Nanobody substitutions against profilin from Auxenochlorella protothecoides

Target profilin: MTTPRVTGREDISAAVKSTWQDASRVLIFTNSKVVHSTFETTEAERAALTTVFADRETALKQGLVLGGRRYEVHRFHPPLVYGRTMDGDAETSTGIAILKVDSGKYGSPTYALITYEMPNVSARMVQMLADFGKTCLEG

Starting nanobody, numbered sequentially along the chain: QVQLVESGGGLVQAGGSLRLSCAASGFTSRIRAAAWYRQAPGKEREWVAAIFFRGGRIKYADSVKGRFTISRDNAKNTVYLQMNSLKPEDTAVYYCYVLHRDEYWGQGTQVTVSA

Co-folded model of the target and the binder:
Amino acid sequence: MTTPRVTGREDISAAVKSTWQDASRVLIFTNSKVVHSTFETTEAERAALTTVFADRETALKQGLVLGGRRYEVHRFHPPLVYGRTMDGDAETSTGIAILKVDSGKYGSPTYALITYEMPNVSARMVQMLADFGKTCLEG
Amino acid sequence: QVQLVESGGGLVQAGGSLRLSCAASGFTSRIRAAAWYRQAPGKEREWVAAIFFRGGRIKYADSVKGRFTISRDNAKNTVYLQMNSLKPEDTAVYYCYVLHRDEYWGQGTQVTVSA
Repeated sequence: MTTPRVTGREDISAAVKSTWQDASRVLIFTNSKVVHSTFETTEAERAALTTVFADRETALKQGLVLGGRRYEVHRFHPPLVYGRTMDGDAETSTGIAILKVDSGKYGSPTYALITYEMPNVSARMVQMLADFGKTCLEG
Repeated sequence: QVQLVESGGGLVQAGGSLRLSCAASGFTSRIRAAAWYRQAPGKEREWVAAIFFRGGRIKYADSVKGRFTISRDNAKNTVYLQMNSLKPEDTAVYYCYVLHRDEYWGQGTQVTVSA
């Protein structure tokens, strides 16, 4: 019996829909492809996002940039890196978290990124991202 | 150095009131927002109320609108939750949350509402 192919859009799409109702954006990608995305991204943008995993100093200096908007990194806890926008008012401040899954069923590595708005908080959303990685992406 | 200290929890009969306080210290610049969250046994932590310090906007979860009031005292760097008309389903650990640059949490205070 051959190992099943890593699932297409339909399998992960259902998991994303059921899991991430409280996320504003979801992006799942490997170094070579987009596995799932709720918004448009470019290859250059996705490549830049992964550089935060190099080390803490790089992550803090660079931040995460998505759609031309910079998120300040506040927590560097690989395989998780997360932070928040600091521009504008707190009511419109957006959280961001990215997870690196070294051994993923869609590719090695697989990255999963979410953004979220108040009142959704990093404590809950980051834990959900870690759990999602374990149940839906590792393999 | 950053501390959030909640107080005011306890046991109260349904229909009663409690006032929760969250004293914030150790922040070197202005707090951007504060909120209360709660967690009942076996349930996920849920948002209750928020106050945004610039502009003074206040928001409530539907389940507490009209019964709970969030407020602040800038001189004391303290955030309050006035809880009126309490119901058994309000029983939970209540957590103070502060948004500065990052997110900060208090240790929680138990609120128990008996029938």

All structures and binding effects here are computed predictions, not measurements.

1. The first design is R32M/L99W, and predicted binding falls sharply. In the parent, the starting nanobody, CDR1 Arg32 rests against the target's Met86 and Ala90, and CDR3 Leu99 against its Arg84. The variant has no reliable pose, so crowding by the bulky tryptophan is only a guess.

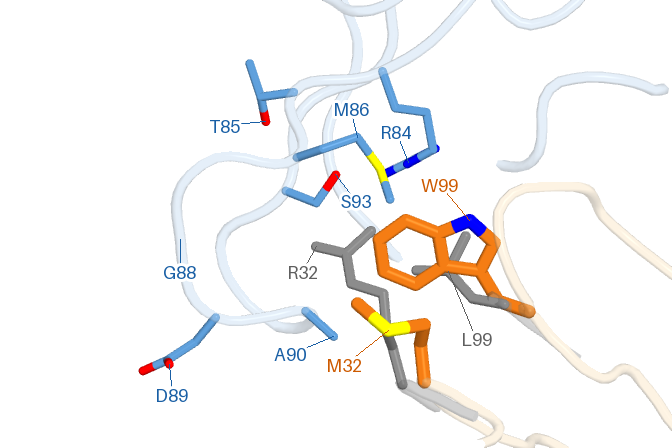
L99W and R32M near target Arg84, Met86 and Ala90, with old side chains gray, new ones orange and target residues blue. Only one of the repeated predictions is pictured each time, with dashes for its possible hydrogen bonds; the discussion ignores those that don't recur across predictions.

2. With R32K/E103G, the binder is a much weaker predicted hit than the parent. CDR3 Glu103 normally forms a salt bridge with target Arg84 and hydrogen bonds to both the side chain and backbone of Ser122. Glycine can do none of this, which seems a likelier problem than the conservative change at 32, though no dependable complex emerges to check.

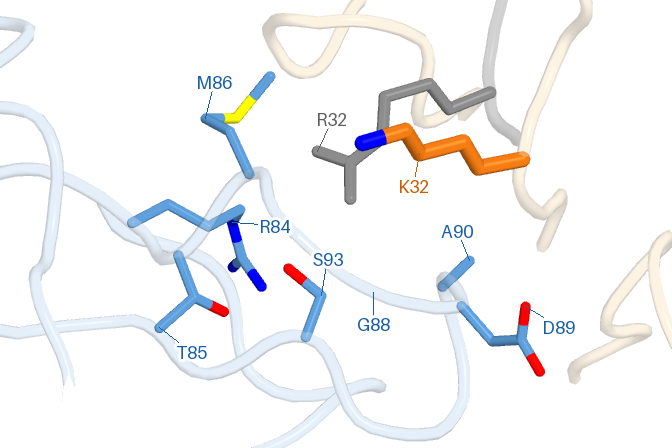
R32K beside target Met86 and Ala90.

3. In the presence of R32M/F52W/R57Y, modelled binding appears diminished. Met32 keeps the contacts arginine had, while Trp52 in CDR2 adds a hydrogen bond to the backbone of target Ala90 and reaches Met118. However, Tyr57 only packs against target Glu91, where Arg57 also formed a salt bridge, and the binder's Lys59 loses its bridge to Glu91 too. Leaving that acid without either partner may outweigh the gains.

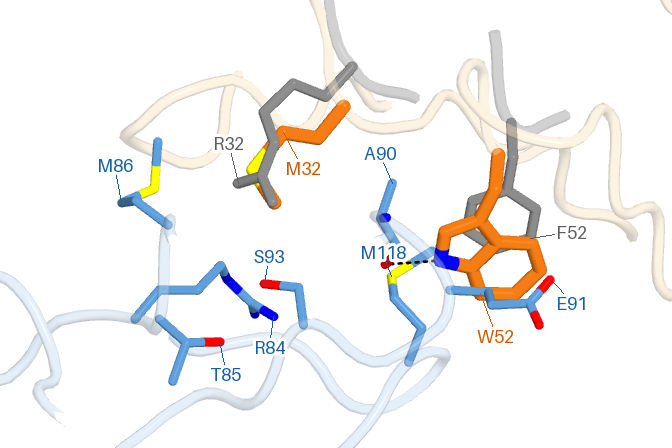
R32M and F52W among target Met86, Ala90, Glu91 and Met118.

4. Next comes F52Y/Y97K/R101Y, which greatly reduces predicted binding. The parent's Phe52 lies against target Ala90 and Glu91. In CDR3, Tyr97 covers target Met118 and Val121, and Arg101 pairs with Glu72. This design puts a charge by a hydrophobic patch and removes a salt bridge, either of which could hurt, but its pose is too uncertain to tell.

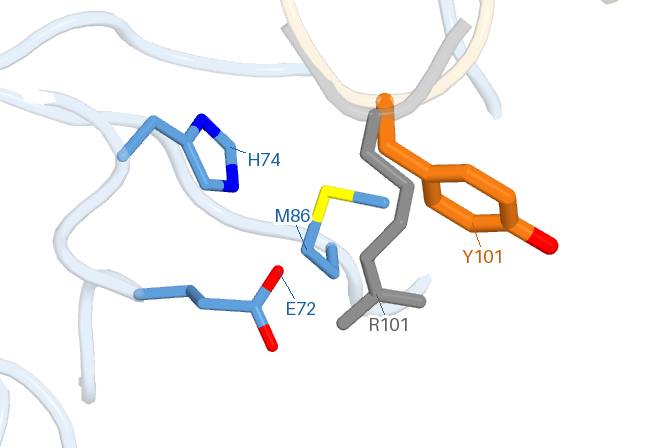
R101Y near target Glu72, His74 and Met86, with the variant laid onto the parent's pose.

5. The R57N/D102E binder is predicted to be comparable to the parent, which stays in place. Asn57 trades the salt bridge with target Glu91 for a hydrogen bond, suggesting that a neutral polar partner can serve there. In CDR3, Glu102 does what aspartate did, packing against target His74 and pairing with Arg75. The binder's Arg54 also picks up contact with target Asp89.

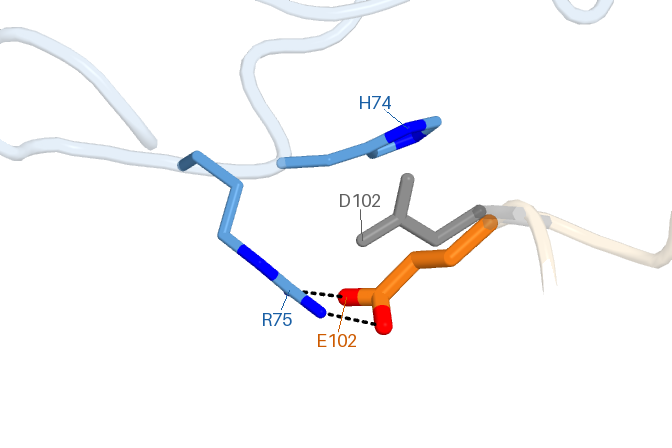
D102E beside target His74 and Arg75.

6. With R32K/R101K, binding is expected to weaken. Lys32 holds on to target Met86 but loses Ala90. Lys101 merely grazes target His74 and Met86, giving up both the Glu72 salt bridge and the backbone hydrogen bond to His74. Positive charge alone seems insufficient at 101, perhaps because arginine's longer reach and broad guanidinium group are needed.

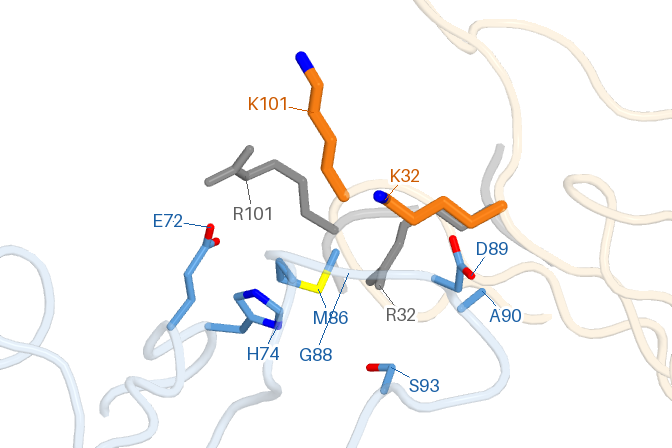
R32K and R101K near target Glu72, His74, Met86 and Ala90.

7. Here the substitutions are R32K/R54K, and predicted binding is enhanced. In CDR2, Arg54 hardly reaches target Asp89, whereas Lys54 packs against it and forms a salt bridge. Lys32 contacts target Ala90 but not Met86, and the binder's Asp102 gains a hydrogen bond to His74. The new charge pair is a plausible cause, although neither substitution is tested alone. Both carry forward in the new parent. Since Lys32 fits into an improved design, the changes at 103 and 101 look more responsible for the losses in designs 2 and 6.

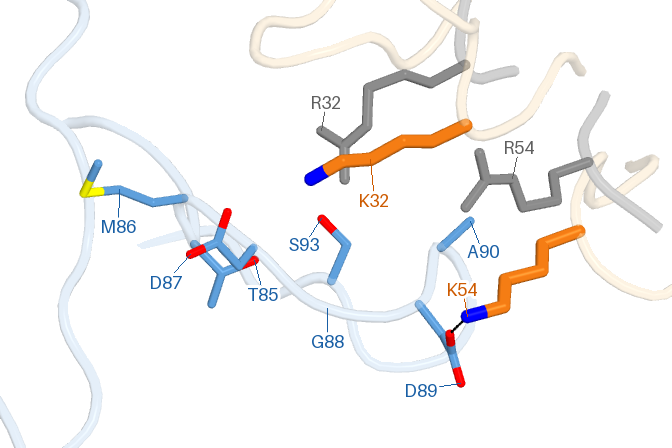
R32K and R54K along the target loop containing Met86, Asp89 and Ala90.

8. Adding R101S/D102Y gives a far weaker predicted hit, with no trustworthy pose. In the parent, Arg101 pairs with target Glu72, while Asp102 pairs with Arg75 and hydrogen bonds to His74. Neither replacement can form a salt bridge, and serine is probably too short to reach Glu72 at all.

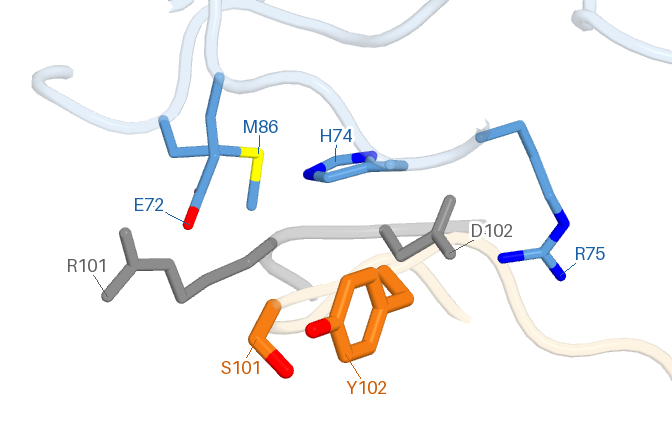
R101S and D102Y near target Glu72, His74 and Arg75.

9. With A33Y/F52M/L99K, modelled binding drops steeply. The parent's Ala33 (CDR1), Phe52 and Leu99 all touch target Met118, so its surroundings receive a large ring, lose another and gain a charge at once. Lys99 would also lie near the positive target Arg84. These explanations are tentative because the variant cannot be placed with confidence.

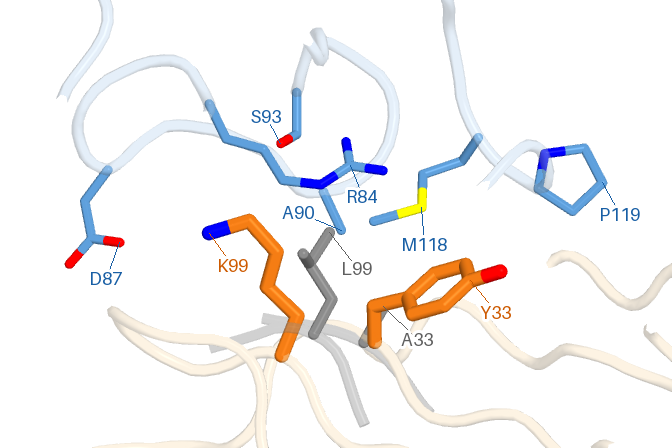
L99K and A33Y around target Arg84 and Met118.

10. The next design, F52M/Y97R, also has greatly diminished predicted binding and no settled pose. It removes two aromatic rings that contact target Met118. As with lysine in design 4, a charged residue at 97 seems a poor match for the target's Met118 and Val121, but position 52 changes in both designs, so the effects cannot be separated.

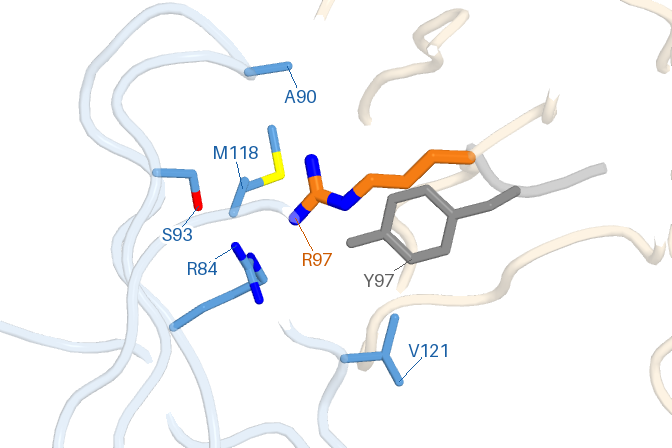
Y97R near target Met118 and Val121.

11. The binder carrying K32D/A33R/A50L is predicted to be much weaker than the parent. Lys32 had packed against target Ala90, and aspartate brings a negative charge toward a loop that already holds Asp89 and Glu91. Ala33 touches target Met118 and CDR2 Ala50 just brushes it, so larger residues may not fit. No credible pose is available to confirm either idea.

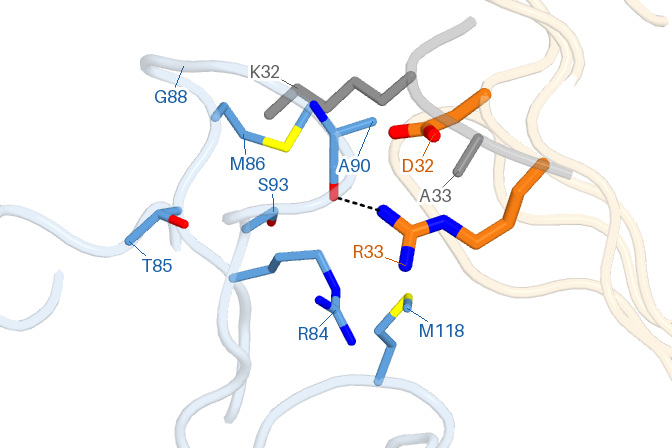
K32D and A33R near target Met86, Ala90 and Met118.

12. In the presence of G55D/L99P, predicted binding improves. Pro99 keeps leucine's contact with target Met118 but leaves Arg84. The binder's Lys32 shifts from target Ala90 to Met86 and Thr92, and its His100 now packs on Met86, so proline may be setting CDR3 in a better-fitting shape. The contacts offer no case for Asp55 in CDR2, which replaces a glycine with no steady contact and puts a like charge near target Glu91. The Lys54 salt bridge to target Asp89 disappears as well. Both substitutions pass into the new parent.

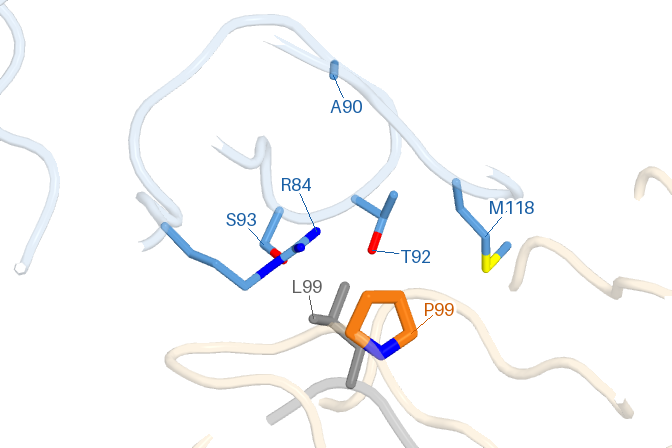
L99P near target Arg84, Thr92, Ser93 and Met118.

13. Now F52Y/D55S/D102I is examined, and predicted binding is enhanced. Tyr52 retains the packing on target Glu91 and Met118, adds Thr92, and hydrogen bonds to the Met118 backbone, a job suited to its hydroxyl. Ser55 replaces the likely repulsion from target Glu91 with a hydrogen bond. Ile102 still packs on target His74 without the Arg75 salt bridge, so that bridge appears dispensable. Elsewhere, the binder's Ala35 meets Met118 and its Pro99 backbone bonds to Ser93. Credit cannot be divided among the three substitutions, and this design becomes the parent.

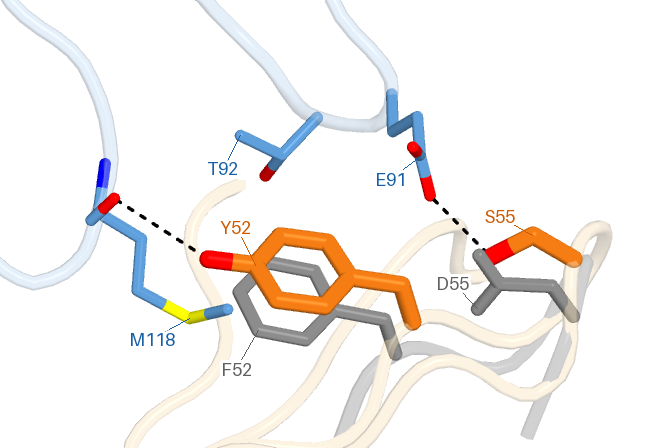
F52Y and D55S beside target Glu91, Thr92 and Met118.

14. With A35P/P99K, the binder is a far weaker predicted hit and has no reliable pose. Both original residues pack against target Met118. Proline at 35 could disturb the strand at the end of CDR1, while lysine at 99 removes the rigid ring and brings charge to a nonpolar contact.

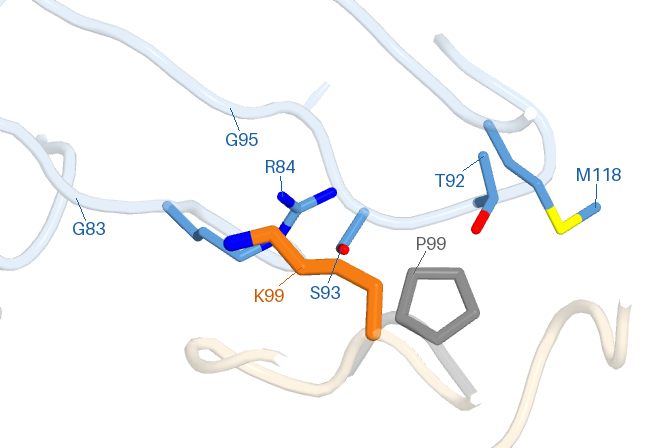
P99K near target Arg84, Ser93 and Met118, with the variant superimposed on the parent's pose.

15. With P99S/E103R, modelled binding is greatly diminished. Serine offers less nonpolar surface to target Met118 than proline does. Arginine at 103 would face target Arg84 with a like charge, replacing the glutamate that pairs with it and bonds to Ser122. The complex is again too uncertain to inspect, but the result agrees with design 2 in suggesting that Glu103 matters.

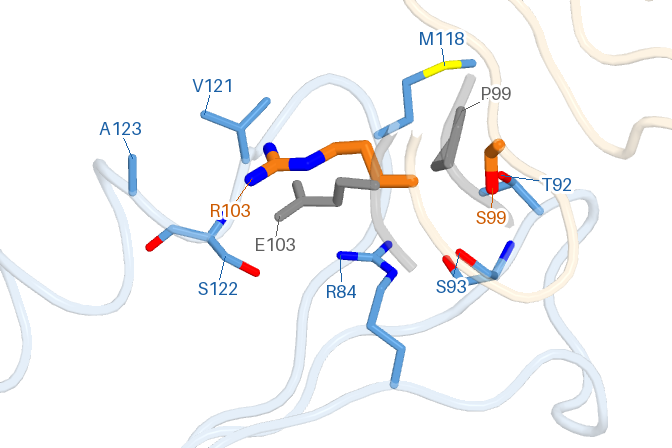
E103R and P99S near target Arg84, Met118 and Ser122, with the variant laid onto the parent's pose.

The best overall is design 13, which carries R32K/F52Y/R54K/G55S/L99P/D102I relative to the start. It has far better predicted binding than the starting nanobody and a confidently modelled interface.

Final sequence: QVQLVESGGGLVQAGGSLRLSCAASGFTSRIKAAAWYRQAPGKEREWVAAIYFKSGRIKYADSVKGRFTISRDNAKNTVYLQMNSLKPEDTAVYYCYVPHRIEYWGQGTQVTVSA

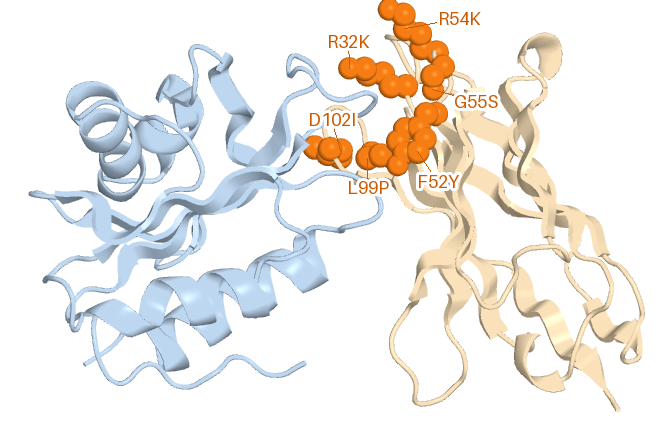
The final complex, with the target pale blue, the binder pale orange and side chains that differ from the start as orange spheres.

For this profilin, the predictions favor a close, uncharged fit around target Met118, Pro119 and Val121. The binder supplies it with small alanines at 33, 35 and 50, a compact proline at 99, and aromatics at 52 and 97, backed by framework Tyr37, Trp47 and Trp105. Tyr37 and Tyr52 also hydrogen bond to the target backbone.

Around that patch, they favor matched polar partners: binder Glu103 for target Arg84 and Ser122, Arg101 for Glu72 and His74, and Ser55 and Arg57 for Glu91. Lys32 suits the target loop at Met86 and Ala90, bonding to its backbone in the final model. Position 102 appears more forgiving, with an acid or isoleucine packing against target His74.

The changes to avoid, on these predictions, are positive charge at 97 or 99, extra bulk at 33, 50 or 99, proline at 35, acid at 32, and replacing Arg101 or Glu103. Every design combines substitutions, so each of these preferences remains an inference.